# Mutating an antibody against an HK97 gp10 family phage protein

The target is an HK97 gp10 family phage protein from Hymenobacter, possibly just one domain of it.

Target sequence: MDRLEELSRGFARLHRVLKAQVEETVRENTAFLEDANTEQLSQGKDSAGQDITPEYADLTIALKQVKGQPTDRVTLRDSGDFYTSIVTKLGGNQFELVATDPKAPELLEKYGDEVLGLSEQALDEFRQDYVKDDLRQAARKTLGL

The binder is an antibody Fv, numbered sequentially along each chain rather than by an antibody scheme.

Starting design: VH: QVQLVQSGGGVVQPGRSLKLSCLASGYTFSRYNVNWVKQRPGRGLEWIGRIEPKSGAAHYNQDFKDRFTISRDKSKNTLYLQMNSLRPEDTAVYYCARFHAVSSNDWGQGTLVTVSS VL: DIQMTQSPSTLSASVGDRVTITCKASENGDDWLSWYQQKPGKAPKLLIYGDFILQTGVPSRFSGSGSGTDFTLTISSLQPDDFATYYCGQEDRYQLTFGQGTKVEVK

The site is mostly helical. One stretch of the target runs from R13 to E34, with small nonpolar V17 and A20 among many charged residues, and another runs from D129 to T142. A strand contributes V87.

All structures and binding outcomes here come from computation, not experiment. Each candidate is compared with the working design, the best so far, and its mutation is carried forward only if it improves on that design.

## 1. Heavy-chain F99D

F99, in CDR-H3, only grazes the target's E24 and E28. Once F99D is introduced, the predicted interaction weakens sharply, and no reliable pose emerges. Aspartate probably repels those glutamates, and the lost ring may have supported the loop.

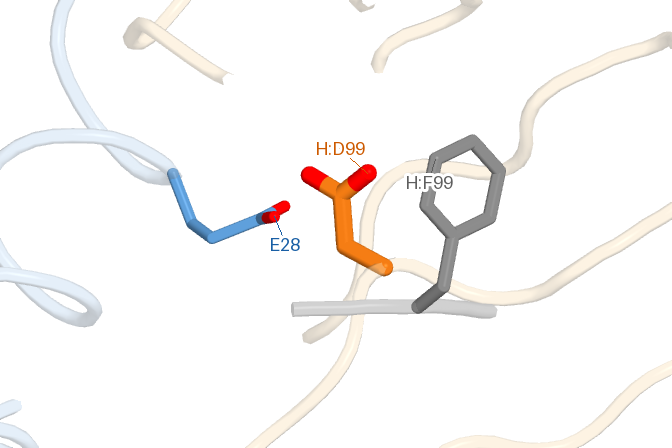
Heavy-chain F99D, laid onto the earlier pose, near target E28, with the old side chain gray, the new one orange and target residues blue. These views use one predicted model apiece and draw its polar contacts as dashes; a bond that most other predictions lack is treated as absent in the text.

## 2. Light-chain Y94F

Y94, in CDR-L3, hydrogen-bonds to the target's E34. The binder bearing Y94F is predicted to stick far worse than the working design, and cannot be placed with confidence. Phenylalanine lacks the hydroxyl, so a purely nonpolar ring may sit poorly beside the glutamate.

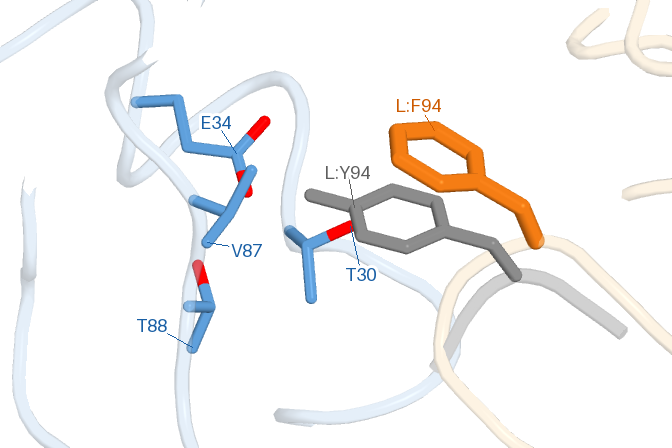
Light-chain Y94F with target T30, E34, V87 and T88.

## 3. Heavy-chain Y32F

Y32, in CDR-H1, hydrogen-bonds to the target's D134. With Y32F, modelled binding drops steeply and the pose becomes uncertain. Only the hydroxyl is removed, which suggests that its bond to the aspartate helps anchor this loop.

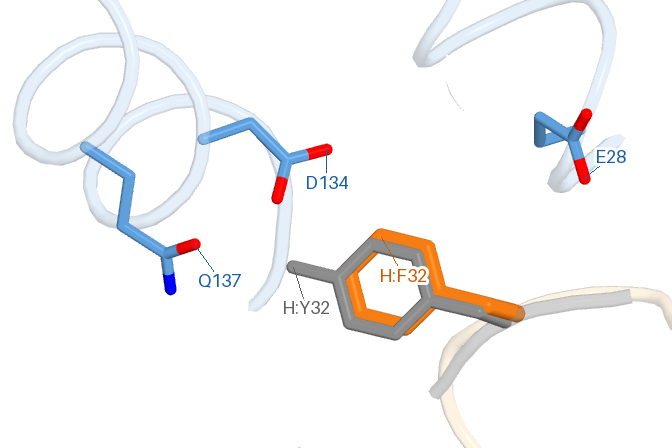
Heavy-chain Y32F with target E28, D134 and Q137.

## 4. Heavy-chain R31I

R31, also in CDR-H1, lies against the target's Y130, hydrogen-bonds to its backbone and forms a salt bridge with D134. The model says R31I greatly weakens the interface, leaving no dependable pose. Isoleucine has neither arginine's reach nor its charge and hydrogen-bond donors, all likely useful on this acidic patch.

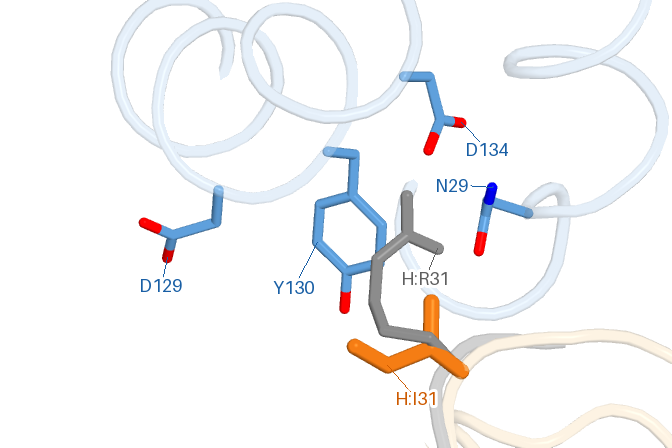
Heavy-chain R31I, laid onto the earlier pose, with target N29, D129, Y130 and D134.

## 5. Light-chain D30L

D30, in CDR-L1, forms a salt bridge with the target's R27. Once D30L is introduced, the predicted interaction persists about unaltered, so D30 stays. The leucine merely brushes the target's L90. The salt bridge seems dispensable, perhaps because water competes for both charges.

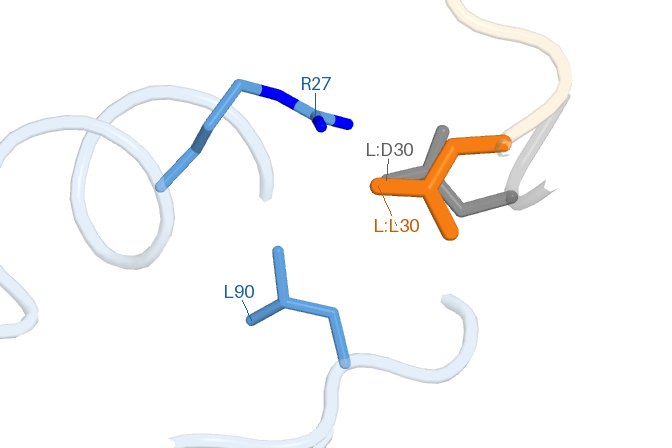
Light-chain D30L with target R27 and L90.

## 6. Heavy-chain N33D

N33, in CDR-H1, hydrogen-bonds to the side chain and backbone of the target's E28. The binder bearing N33D is expected to stick far worse than the working design, and finds no convincing pose. Aspartate keeps the shape but replaces a hydrogen-bond donor with a negative charge, probably turning attraction into repulsion.

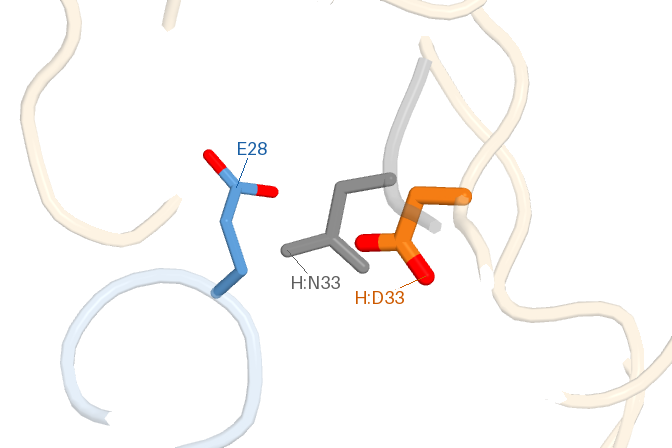
Heavy-chain N33D beside target E28.

## 7. Heavy-chain S103L

S103, in CDR-H3, hydrogen-bonds through its backbone to the target's K141. With S103L, binding rises in the model, and this candidate becomes the working design.

Leucine keeps the backbone bond and nestles against the target's Q137 and A138, while light-chain Q55 gains a hydrogen bond to K141. The larger nonpolar side chain likely covers helix surface that serine left open.

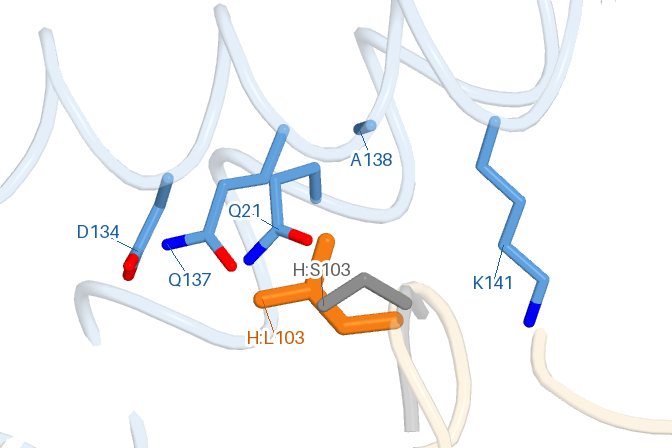
Heavy-chain S103L with target Q21, D134, Q137, A138 and K141.

## 8. Light-chain Y49M

Y49, a framework residue, lightly touches the target's R13, V17 and A20. The model says Y49M weakens the interface severely.

Methionine only skims the target's E24. Light-chain W32 loses its packing against E24, and light-chain I53 its packing against R16. The rigid ring may brace these neighbours in a way that flexible methionine cannot.

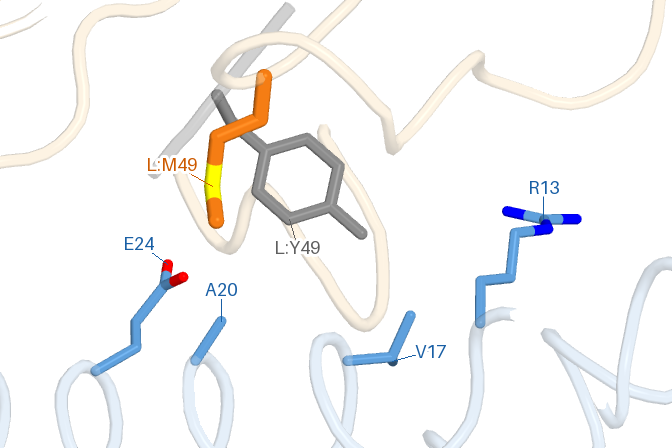
Light-chain Y49M with target R13, V17, A20 and E24.

## 9. Light-chain Y94R

In the current working design, Y94 makes only glancing contact with the target's E34 and V87. Once Y94R is introduced, the predicted interaction is essentially unchanged, and Y94 stays.

Arginine finds no lasting partner. Light-chain R93 loses its salt bridge to target E34, and heavy-chain R31 its hydrogen bond to target N29. The tyrosine's bond to E34 is evidently not essential here. Polarity may matter more, but Y94F was made in a different background, and the contacts do not explain the contrast.

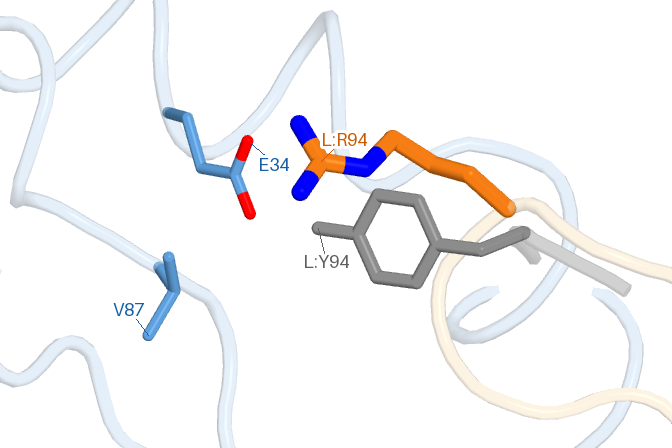
Light-chain Y94R with target E34 and V87.

## 10. Heavy-chain Y32L

Y32 now hydrogen-bonds to the target's D134 and Q137. The binder bearing Y32L is predicted to stick worse than the working design.

Leucine makes no stable contact, and its neighbours rearrange: heavy-chain R31 gains a salt bridge to target D133, while heavy-chain N33 and K54 lose hydrogen bonds to the target's E28 backbone and Y130, respectively. As with Y32F, the missing hydroxyl is the likely cost.

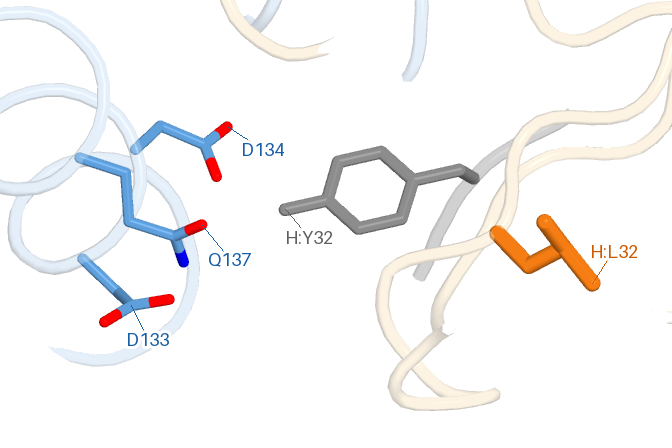
Heavy-chain Y32L with target D133, D134 and Q137.

## 11. Heavy-chain S104D

S104, in CDR-H3, scarcely reaches the target's K141. With S104D, modelled binding holds roughly steady, so the mutation is not kept. Aspartate forms a salt bridge with K141, but the one between light-chain R93 and target E34 disappears. These changes may cancel, or the new pair may simply add little.

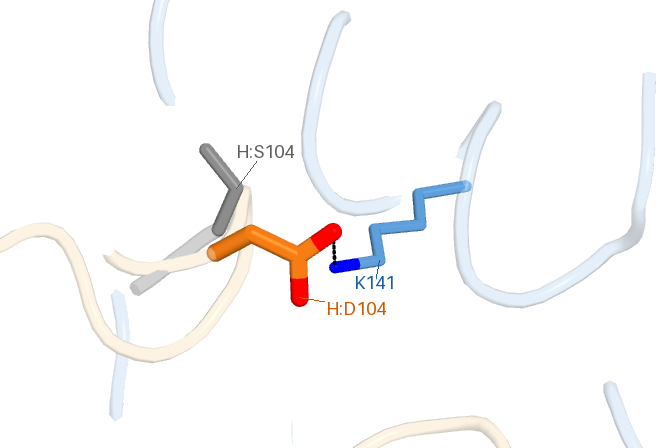
Heavy-chain S104D beside target K141.

## 12. Heavy-chain V102Y

V102, in CDR-H3, rests on the target's A20 and Q21, and its backbone hydrogen-bonds to E24 and K141. The model says V102Y weakens the interface by a wide margin.

Tyrosine instead lies against the target's V17, K141 and T142 and hydrogen-bonds to R13. Heavy-chain A101 loses its backbone bond to E24, and light-chain E91 comes close to that like-charged target residue. The ring is probably too large for valine's place and shifts the fit.

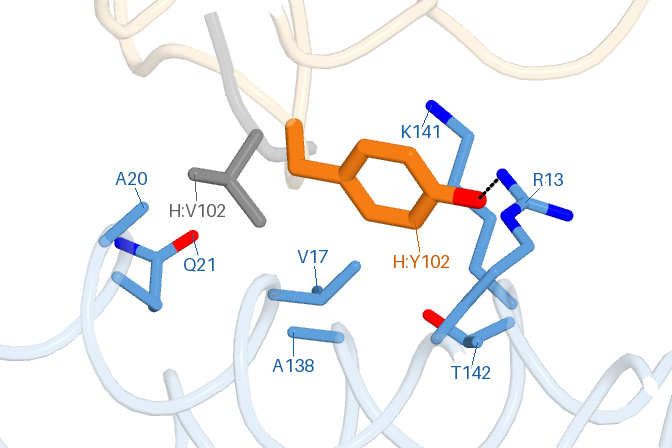
Heavy-chain V102Y with target R13, V17, A20, Q21, K141 and T142.

## 13. Heavy-chain R31K

R31 now hydrogen-bonds to the target's N29 as well as holding Y130 and D134. Once R31K is introduced, the predicted interaction weakens.

Lysine forms salt bridges with the target's D133 and D134 but gives up N29 and Y130. Heavy-chain Y32 and N33 also lose hydrogen bonds to target D134 and E28, respectively. Taken with R31I, this suggests that charge helps, but that arginine's flat, donor-rich tip matters too.

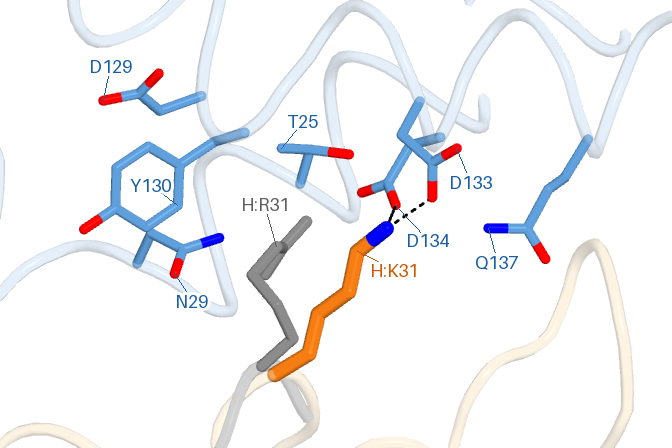
Heavy-chain R31K with target N29, Y130, D133 and D134.

## 14. Light-chain I53D

I53, in CDR-L2, sits against the target's R16 and V17. The binder bearing I53D is expected to stick worse than the working design.

Aspartate forms a salt bridge with R16 but leaves V17, and light-chain D51 loses its backbone bond to R16. The charge pair apparently does not repay the lost nonpolar contact and hydrogen bonding.

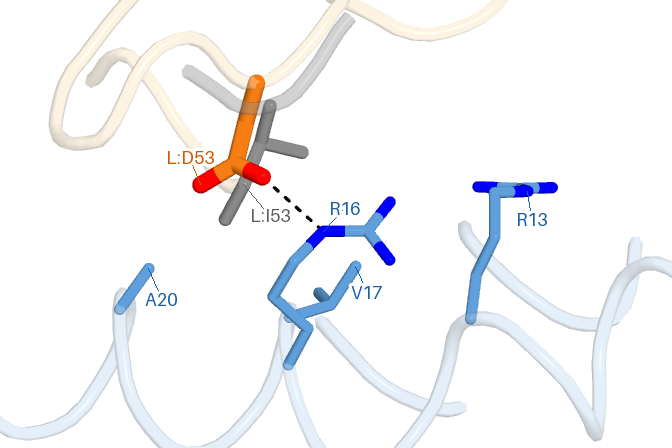
Light-chain I53D with target R13, R16, V17 and A20.

## 15. Heavy-chain V102P

V102 still contacts the target's A20 and Q21, with backbone bonds to E24 and K141. With V102P, modelled binding rises, and this candidate becomes the working design.

Proline extends the packing to the target's V17 and keeps the K141 bond. Backbone bonds from heavy-chain positions 101 and 102 to E24 are lost, but heavy-chain H100 gains contacts with target E28 and D134, and the heavy-chain L103 backbone bonds to target Q21. Unlike tyrosine, proline is compact, and it may also stiffen the loop in a suitable shape.

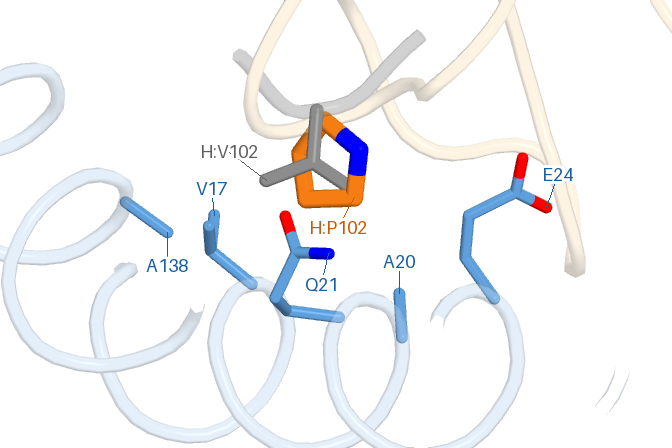
Heavy-chain V102P with target V17, A20, Q21, E24 and A138.

## 16. Heavy-chain A101Y

A101, in CDR-H3, now has only faint contact with the target's Q21 and E24. The model says A101Y substantially weakens the interface.

The tyrosine's backbone bonds to E24, but its ring finds no steady partner. Heavy-chain L103 and light-chain T56 lose hydrogen bonds to target Q21 and R13, respectively. The extra bulk probably displaces the loop.

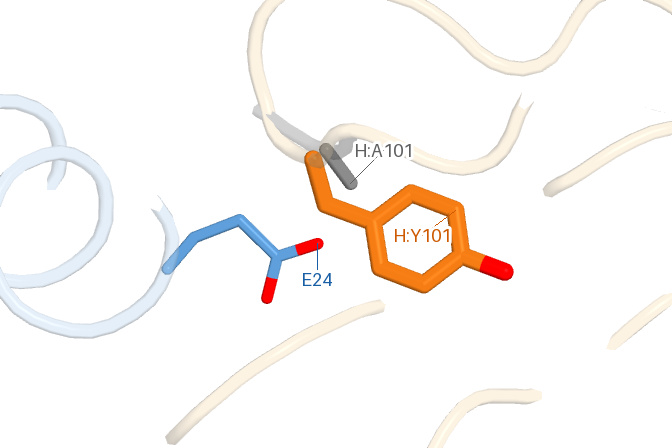
Heavy-chain A101Y beside target E24.

## The final design

The best design carries heavy-chain S103L and V102P. It is predicted to bind far better than the starting design, although its modelled interface is only moderately confident.

Final design: VH: QVQLVQSGGGVVQPGRSLKLSCLASGYTFSRYNVNWVKQRPGRGLEWIGRIEPKSGAAHYNQDFKDRFTISRDKSKNTLYLQMNSLRPEDTAVYYCARFHAPLSNDWGQGTLVTVSS VL: DIQMTQSPSTLSASVGDRVTITCKASENGDDWLSWYQQKPGKAPKLLIYGDFILQTGVPSRFSGSGSGTDFTLTISSLQPDDFATYYCGQEDRYQLTFGQGTKVEVK

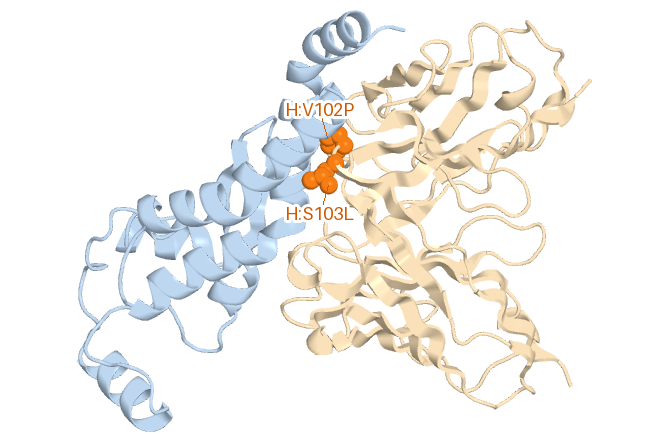
The final complex, with the target pale blue, the binder pale orange and the side chains that differ from the start as orange spheres.

## What this target wants from a binder

The predictions favor a compact, nonpolar CDR-H3 tip: small alanine at heavy-chain 101, proline at 102 against the target's V17, A20 and Q21, and leucine at 103 against Q21, D134 and Q137. Facing the target's acidic D134 and E28, they favor hydrogen-bond donors, specifically heavy-chain R31, Y32 and N33.

Heavy-chain F99 and light-chain Y49 appear worth keeping despite their light contacts. Light-chain 53 seems to suit a nonpolar side chain, and light-chain 94 a polar-tipped one. Heavy-chain H100 and light-chain W32 also contact the target broadly, but neither was mutated.

The predictions argue against new negative charge near the target's E24 and E28, bulky rings at heavy-chain 101 or 102, and trading packing for a salt bridge. Adding a salt bridge at heavy-chain 104 or removing one at light-chain 30 makes little computed difference.